# Fitting a nanobody to the BTB/POZ protein At4g08455

How does a binder cover greasy side chains when charged and polar ones lie among them? Burying hydrocarbon is favorable, but a polar group stripped of water needs a new partner. A largely helical site on the Arabidopsis thaliana BTB/POZ domain-containing protein At4g08455 poses this problem.

Target sequence: MRCISCREEYLPRNAGTCKECYVEAGETEEELKREIDDLKAKVAFLRLSSSLDHGTSSTSRSFTDVVLIASEDNAGSPPIPAHKSVLVSRSPVFKAMLENEMEESLSGTIKISDVSYDALRTFVYYLYTAEACLDEQMACDLLVMSEKYQVKHLKSYCERFLVTKLSPDNSLMTYAFAHQHNAKHVLDAALSQIVENMDKLTKREEYMELVEKDPRLIVEIYEAYLSKQVNTAAGGTSTSKTS

Starting nanobody: EVQLVESGGGLVQPGGSLRLSCAASGFTFSKYAMYWVRQAPGKGLEWVSEISSSGSYTKYPDSVKGRFTISRDNAKNTLYLQMNSLRPEDTAVYYCAAGSYRPFSPTEEYFDYRGQGTLVTVSS

Modelled complex:
């Protein structure tokens, strides 16, 4: 029997992988586990979550020097205290806002419209910890905020989450959202899902709604579908692909 | 960065011989099965030879069996193809490739890496 990886002859006790290739994969896995543990320790050392303290007067304040306010909450949502140094280091937009003596730099208040308090709080927490508790709605809200404030790390994080939640049922709406917000990774994944399920999706109400609302997206979907059909028919003898 | 660089191509008369070389870098050469593939003008890729990672197993299609010999030197990270009794139909660009075999798609050849190729022309 020949190993599927190295093509060496072996006695079959494992499903198509020789002992040497199997052991090498195990050694690589252990190296990666050690690297992950080291990185987790570094993150624990660098984490600032204890300095983002919302406690009472009996708890220490962490020398915050700016507040963020979700201004769509006219009922006075709580201000979110933060550090200018953290905001500036994570976001070029906050850097420009706070270093160029704009109104926000002088007043120490940043009013953010079009966002809920919960989304703003989660966004700020991410700037400190690189963590966020996501569901599909929060991932969309934070993706929009990450684009607005140019927080690339958060945008990538939200995109990966949305890709993991992708299914034929949500692929059309996810595609439209990703197109609107320039989320290329999500866009490409949603388009693949749509093209693979084209026969089923073109019969759905969501598809007809998209045809009426934004027919340019439908043209792009069909162009991708036709391109796949042409490549499949033409490329039966060629494995070469160049970028 | 993975690199596969083929050399040794050229013009040769029918019945002649050539030896192709492929210098590999950027990966652990001794762990990969290696392949020669070729592309004649206006045609698709054709598998020409396979060699296992140690060199203990080789395979050829009937079109070249007995005329071509694949070999490797794992100490020098180099793959070779000795081509004897060359025919005009052997005219092609020859590529060195590394990759995994796909047992459920025998009509699809899949390679993780492929070089830029070296031209072999067999003509009077």
């Amino acid at each position: 029997m020949r190993c599927i990886s190295c093509r060496e002859e072996y006695l079959p006790r494992n499903a198509g992988t020789c002992k040497e290739c199997y052991v090498e994969a195990g050694e690589t896995e252990e190296e990666l586990k050690r690297e992950i543990d080291d990185l987790k320790a570094k993150v624990a050392f660098l984490r600032l979550s204890s300095s983002l303290d919302h406690g009472t007067s009996s708890t220490s304040r962490s020398f915050t020097d700016v507040v963020l306010i979700a201004s769509e909450d006219n009922a006075g949502s709580p201000p979110i205290p933060a550090h200018k140094s953290v905001l500036v280091s994570r976001s070029p937009v906050f850097k420009a806002m706070l270093e160029n003596e704009m109104e926000e730099s002088l007043s120490g208040t940043i009013k953010i419209s079009d966002v809920s308090y919960d989304a703003l709080r989660t966004f700020v927490y991410y700037l400190y910890t690189a963590e966020a508790c996501l569901d599909e709605q929060m991932a969309c809200d934070l993706l929009v905020m990450s684009e607005k404030y140019q927080v690339k790390h958060l945008k990538s994080y939200c995109e990966r989450f949305l890709v993991t939640k992708l299914s034929p049922d949500n692929s059309l709406m996810t595609y439209a959202f990703a197109h609107q917000h320039n989320a290329k990774h999500v866009l490409d994944a949603a388009l693949s899902q749509i093209v693979e399920n084209m026969d089923k999706l073109t019969k759905r109400e969501e598809y007809m709604e998209l045809v009426e609302k934004d027919p340019r997206l439908i043209v792009e979907i069909y162009e991708a579908y036709l391109s796949k059909q042409v490549n499949t028919a033409a490329g039966g003898t060629s494995t070469s692909k160049t970028s | 960065e993975v690199q596969l660089v083929e050399s040794g191509g050229g013009l040769v008369q029918p019945g002649g011989s050539l030896r192709l070389s492929c210098a590999a870098s950027g990966f652990t050469f001794s762990k990969y099965a290696m392949y020669w593939v070729r592309q004649a003008p206006g045609k698709g890729l054709e598998w020409v030879s396979e060699i296992s990672s140690s060199g203990s197993y080789t395979k050829y299609p009937d079109s070249v069996k007995g005329r071509f010999t694949i070999s490797r030197d794992n100490a020098k990270n180099t793959l070779y193809l000795q081509m004897n009794s060359l025919r005009p139909e052997d005219t092609a660009v020859y590529y060195c490739a590394a990759g995994s075999y796909r047992p459920f798609s025998p009509t699809e050849e899949y390679f993780d890496y492929r070089g830029q190729g070296t031209l072999v022309t067999v003509s009077s």

All structures and binding effects here are computed, not measured. Numbering runs sequentially along each chain, without an antibody scheme. Each mutant is made from, and compared with, the best design so far, called the template. The starting nanobody has no reliable placement on the target.

## 1. F27R/S105A/E108S

With F27R/S105A/E108S, predicted affinity improves greatly. The binder now docks, although neither Arg27 in CDR1 nor Ala105 and Ser108 in CDR3 steadily touch the target. Their contacts cannot explain the gain. This mutant becomes the template.

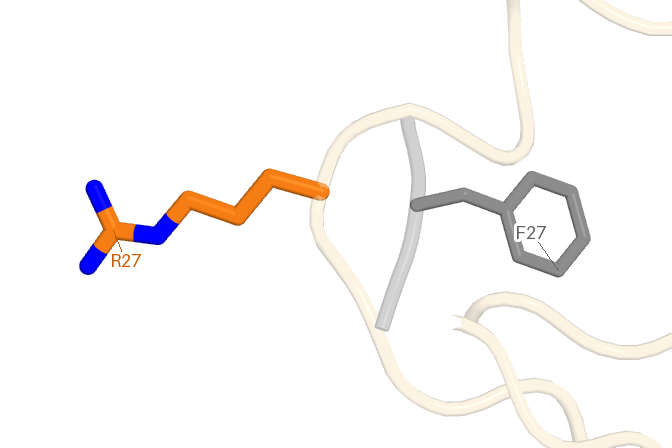
F27R, old binder overlaid on the new pose, with the old side chain gray and the new orange; target residues, otherwise blue, are out of range. In every panel, a dashed line is a polar contact in that particular model; some don't hold up in repeat predictions, and the text doesn't count them.

## 2. Y101W/F104H/D112T

The Y101W/F104H/D112T mutant looks like a large step backward in predicted binding, and no longer docks reliably. In the template's CDR3, Tyr101 lies against target Ala176, Phe177 and Leu210 and hydrogen-bonds to Asp214. Binder Phe104 covers target Leu162, while binder Asp112 hydrogen-bonds to target His181. Tryptophan lacks the hydroxyl, histidine is more polar and threonine drops the charge; any could be responsible.

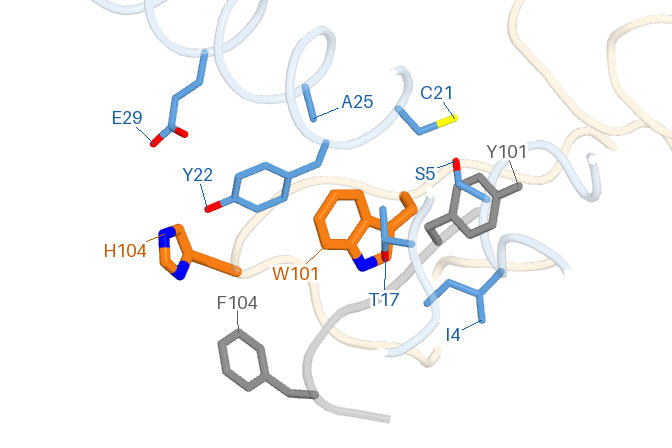
Y101W/F104H, old binder overlaid on the new pose, near target Ile4, Cys21 and Tyr22.

## 3. R27F/S56R

Modelled binding after R27F/S56R probably deteriorates. Neither position holds the target before or after. Elsewhere, binder Tyr113 leaves target Lys148, and binder Arg114 loses its backbone hydrogen bond to target Asp114, for no evident reason.

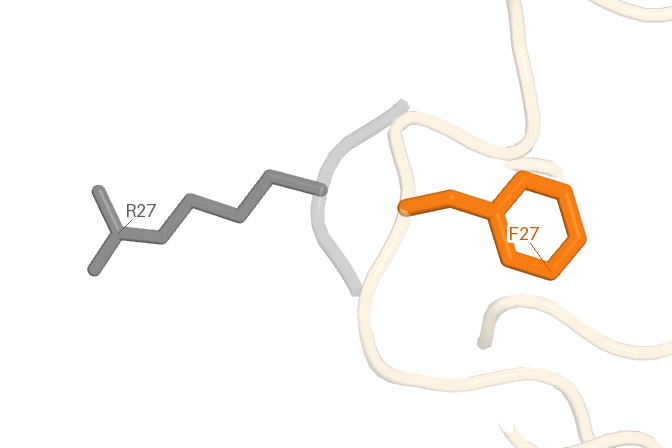
R27F, old binder overlaid on the new pose, with no target residue nearby.

## 4. S53Y/R102W/P103N

The S53Y/R102W/P103N variant shows sharply reduced predicted binding, and its placement becomes uncertain. In the template, Ser53 in CDR2 hydrogen-bonds to target Asp214, Arg102 forms a salt bridge with target Asp141, and Pro103 nestles against target Cys140, Met173, Thr174 and Phe177. Losing the charge pair or putting an amide on that mostly nonpolar patch could each be costly.

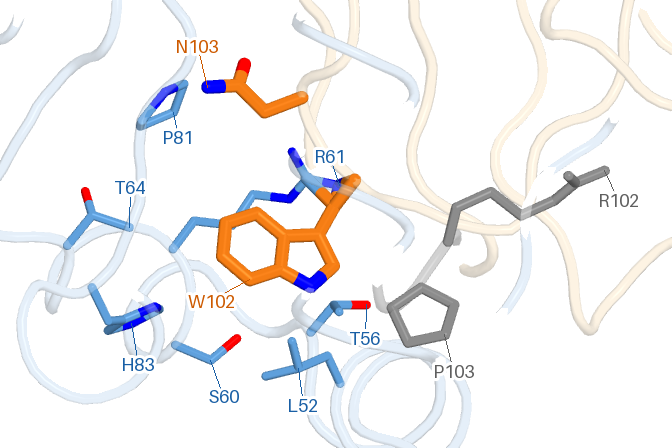
R102W/P103N, old binder overlaid on the new pose, near target Leu52, Arg61 and His83.

## 5. R27F/S108K/E109Q

R27F/S108K/E109Q is a predicted gain for binding and becomes the template. None of these residues, old or new, keeps a target contact. CDR3 becomes more positive, which might suit nearby target acids such as Glu136 and Asp141, but that is conjecture. Binder Arg27 is evidently dispensable.

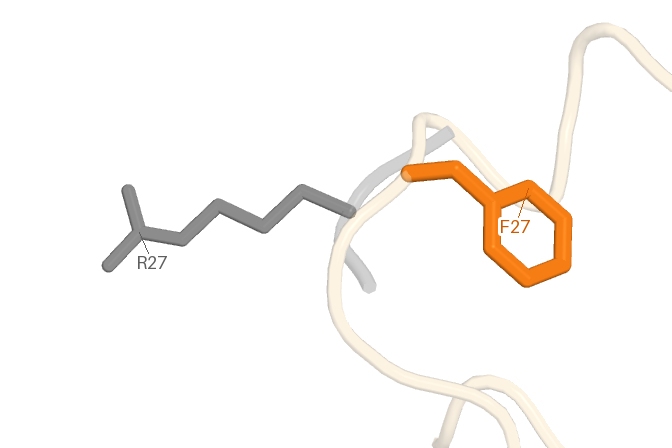
R27F, with no target residue close enough to draw.

## 6. Y32I/Y57E/P103N

With Y32I/Y57E/P103N, predicted affinity worsens greatly, and no dependable complex remains. The template rests Tyr32 on target Gln180 and Tyr57 on target Glu212 and Lys213. Both aromatic rings disappear along with the Pro103 ring, so lost packing is plausible, though no single substitution can be blamed.

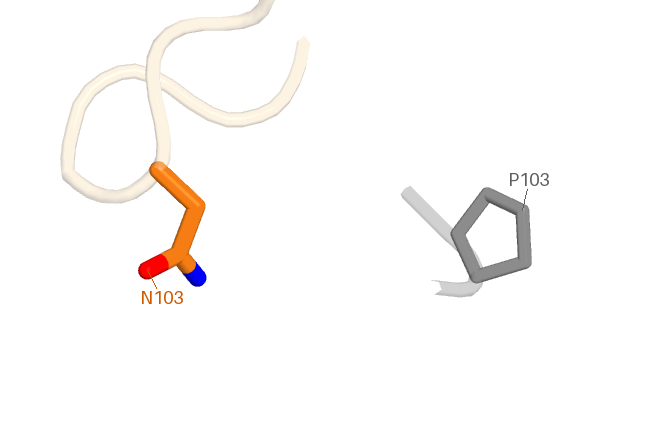
P103N, old binder overlaid on the new pose, with no target residue in range.

## 7. S53Y/R102V/P103N/F104K

The S53Y/R102V/P103N/F104K mutant looks like a major setback for predicted binding, with no trustworthy docking. Template Ser53 only grazes the target, but Arg102, Pro103 and Phe104 all meet target Cys140. Replacing them removes the salt bridge to target Asp141 and two nonpolar rings, probably dismantling the interface's center.

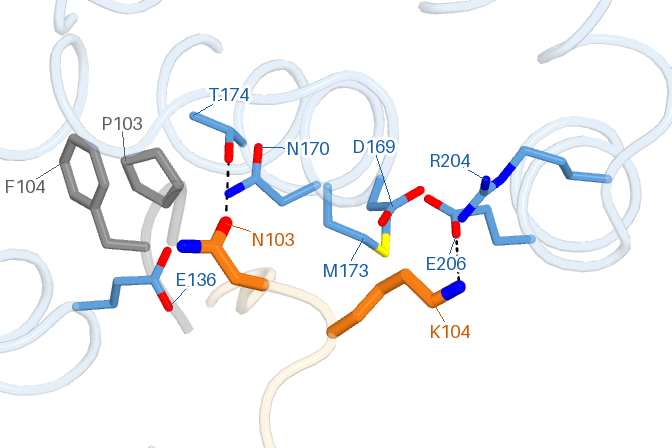
F104K/P103N, old binder overlaid on the new pose, near target Glu136, Asn170 and Met173.

## 8. A98R/Q109E

Computed binding after A98R/Q109E deteriorates. Neither CDR3 position engages the target in either design. Binder Lys31 loses hydrogen bonds to target His179 and Asn182, while new ones form to target Lys213 and Gln137. The harm seems indirect, and new hydrogen bonds clearly do not guarantee a gain.

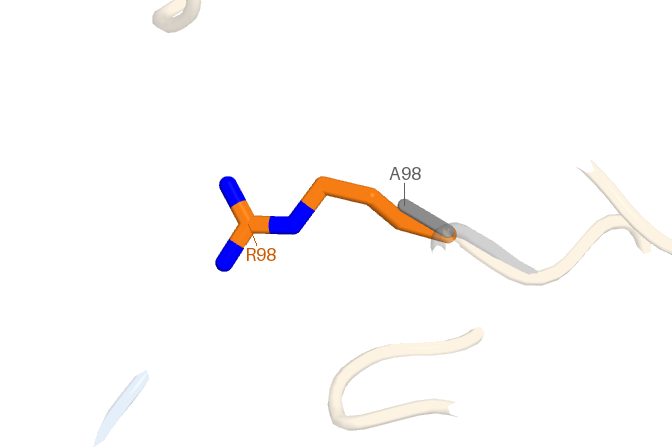
A98R, old binder overlaid on the new pose, with no target residue nearby.

## 9. S53Q/S54D/A105S/Y110W

The S53Q/S54D/A105S/Y110W variant shows improved predicted binding and becomes the template. Where serine only brushes target Asp214, the longer Gln53 lies against it and forms a hydrogen bond. Binder Asp54 skims target Pro215, position 105 still grazes target Gln137, and position 110 loses its faint contact there. Binder Tyr101 adds packing with target Gln180 and Leu217. Glutamine's reach is an appealing explanation, but four substitutions share the credit.

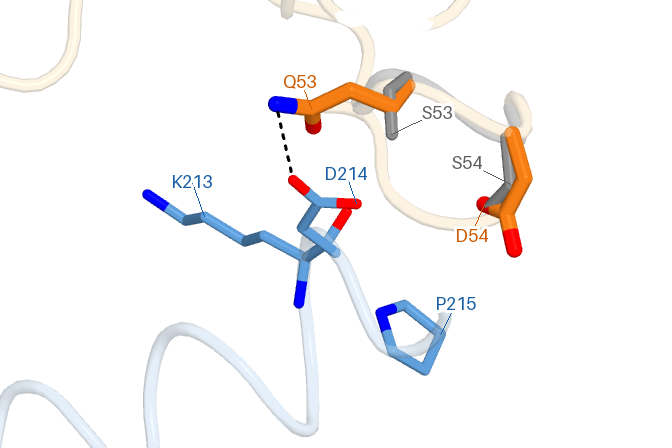
S53Q/S54D beside target Lys213, Asp214 and Pro215.

## 10. G26R

With G26R, predicted affinity is essentially maintained. Neither residue at this CDR1 position holds the target. Binder Glu1 gains contacts with target Ile112 and Ser113, perhaps offsetting losses at binder Val2, Lys31 and Tyr32. The template stays.

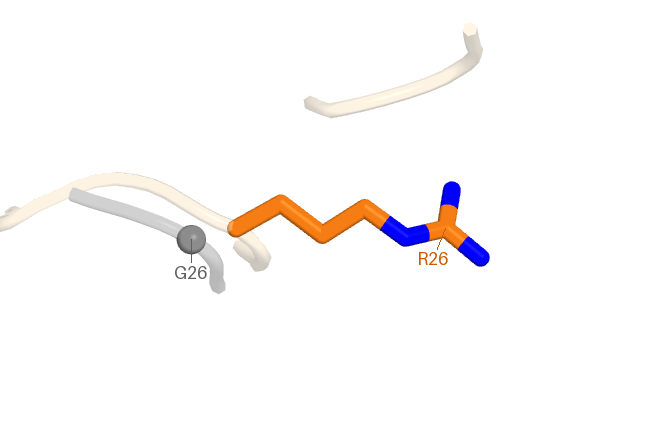
G26R, with no target residue in range.

## 11. S105P/P106G/W110Y

The S105P/P106G/W110Y mutant looks like a step backward in modelled binding. Binder Ser105's light touch on target Gln137 disappears, and none of the new residues makes lasting contact. Binder Arg102 also leaves target Cys140, though other contacts form. Moving a proline and adding a flexible glycine may reshape CDR3.

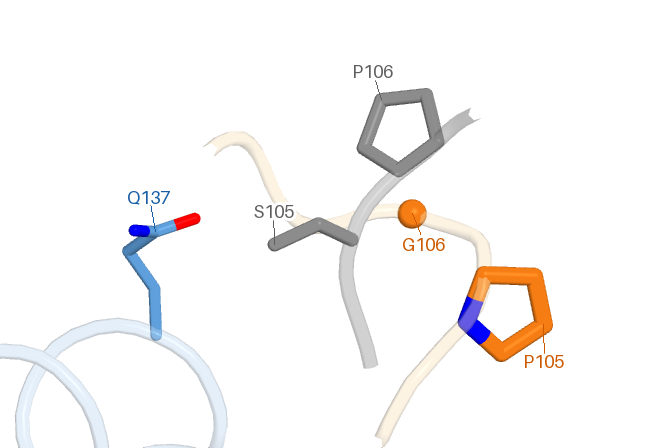
S105P/P106G beside target Gln137.

## 12. T28N/F104K

Predicted binding after T28N/F104K deteriorates. Binder Phe104 spans target Glu136, Cys140, Leu162, Lys165 and Asn170; lysine keeps only Glu136, forming a salt bridge. One charge pair seems a poor trade for broad ring packing, although T28N also removes a faint contact with target Asn182.

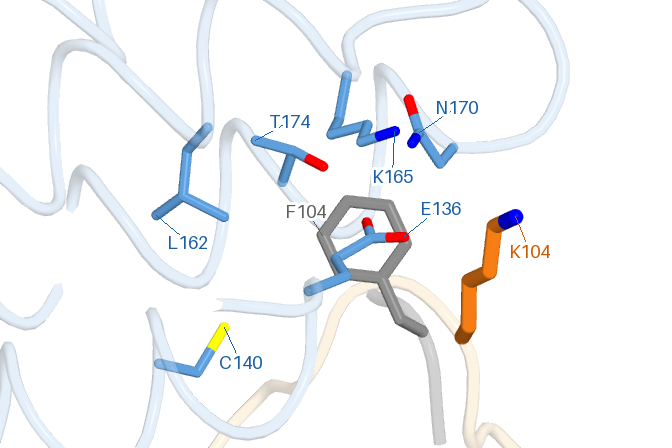
F104K among target Glu136, Cys140, Leu162, Lys165 and Asn170.

## 13. G26R/W110Y

The G26R/W110Y variant shows slightly improved predicted binding and becomes the template. Arg26 makes no lasting contact, but Tyr110, unlike tryptophan, leans on target Gln137 and hydrogen-bonds to it. Since G26R alone is neutral, tyrosine is the likelier contributor. Its contact is absent in mutant 11, so the surrounding loop probably matters.

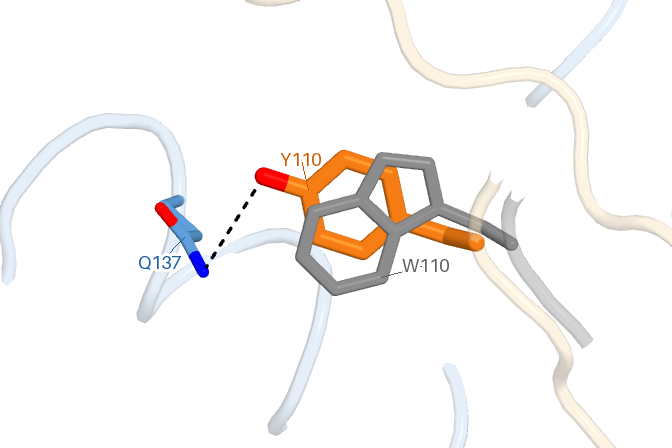
W110Y beside target Gln137.

## 14. R26G/T28H/A98T

R26G/T28H/A98T is a predicted loss for binding. None of the three positions steadily meets the target before or after. Nearby, binder Lys31 releases target Gln180, and binder Tyr32 trades its hydrogen bond with target His181 for one with the Gln180 backbone. A shifted CDR1 is a possible cause.

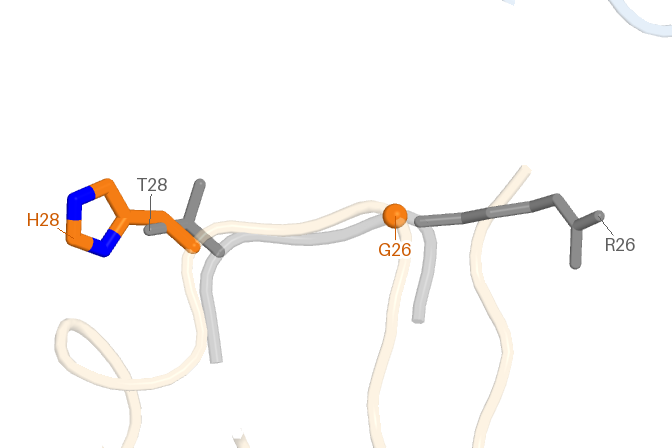
R26G/T28H, with no target residue close enough to draw.

## 15. R26G/F27Y/Q109L

With R26G/F27Y/Q109L, predicted affinity stays about level, and the template is kept. All three positions lack persistent target contacts, and gains elsewhere accompany losses. Binder Arg26 again seems to matter little.

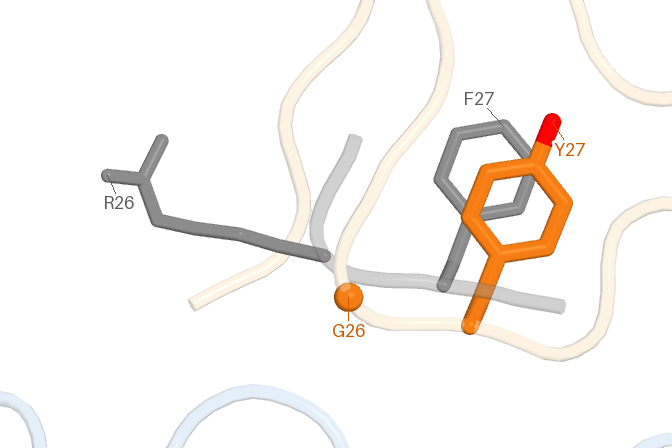
R26G/F27Y, with no target residue nearby.

## 16. R26G/T28H/Y113W

The R26G/T28H/Y113W mutant looks like a step backward in computed binding. Binder Trp113 rests against target Lys148 as tyrosine does, and positions 26 and 28 still make no stable contact. As in mutant 14, binder Tyr32 swaps its hydrogen bond from target His181 to Gln180. The shared T28H is suspect, but is never tested alone.

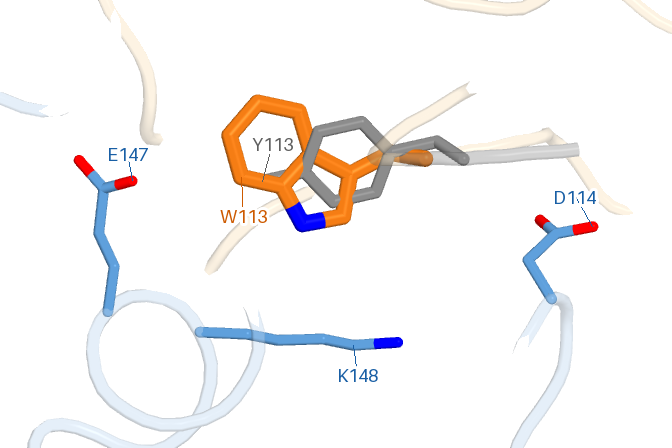
Y113W beside target Asp114, Glu147 and Lys148.

## 17. E50Y/Y101A/Y113Q

Predicted binding after E50Y/Y101A/Y113Q deteriorates severely, leaving no credible docking. Template Tyr101 fits among target Met173, Ala176, Phe177, Leu210 and Leu217 while hydrogen-bonding to Asp214; alanine's methyl can replace neither ring nor hydroxyl. Losing binder Glu50's salt bridge to target Lys213 and binder Tyr113's packing against target Lys148 may add to the damage.

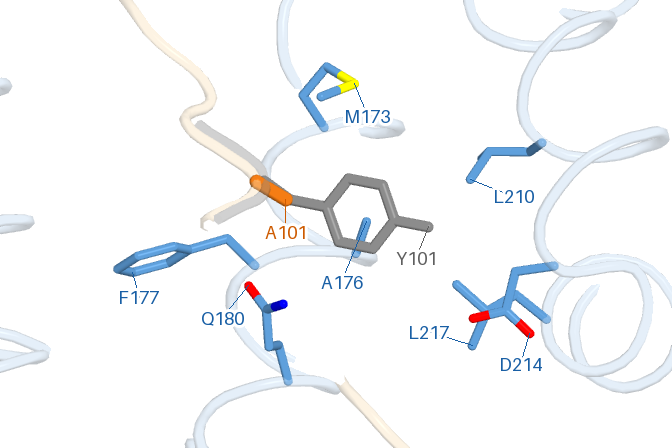
Y101A among target Met173, Phe177, Leu210, Asp214 and Leu217.

## What this target wants

The best design is mutant 13, predicted to bind far better than the start, with a confidently modelled interface. Its net substitutions are G26R/S53Q/S54D/E108K/E109Q.

Final sequence: EVQLVESGGGLVQPGGSLRLSCAASRFTFSKYAMYWVRQAPGKGLEWVSEISQDGSYTKYPDSVKGRFTISRDNAKNTLYLQMNSLRPEDTAVYYCAAGSYRPFSPTKQYFDYRGQGTLVTVSS

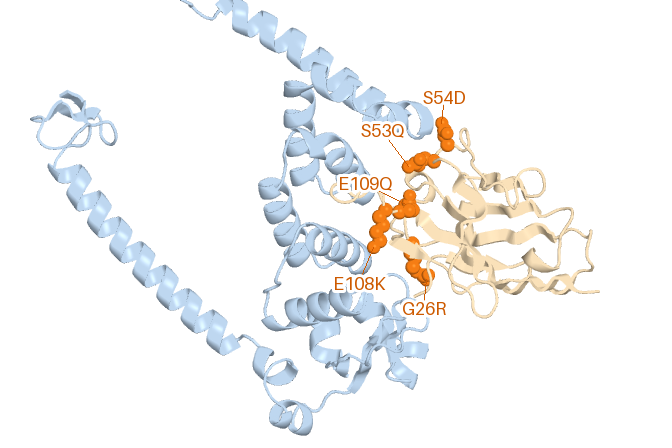
The final complex, target pale blue and binder pale orange, with side chains that differ from the start as orange spheres.

The predictions favor an intact CDR3 core. Binder Tyr101 supplies a ring for the patch around target Phe177 and a hydroxyl for Asp214. Binder Arg102 offers a positive charge to target Asp141, and the nonpolar Pro103 and Phe104 cover target Cys140, Met173 and Leu162.

Around that core, they favor matched polar partners: binder Glu50 with target Lys213, Gln53 with target Asp214, Tyr110 with target Gln137, and Lys31, Tyr32 and Asp112 with the target stretch from His179 to Asn182. Binder Tyr57 and Tyr113 lay rings against target lysines. The better designs also shed the glutamates at binder positions 108 and 109.

The predictions argue against shrinking the core's nonpolar side chains or making them polar, removing Arg102's charge, moving the proline at 106, or placing histidine at 28. Most of these lessons come from grouped substitutions, so they are firmer for regions than for single residues.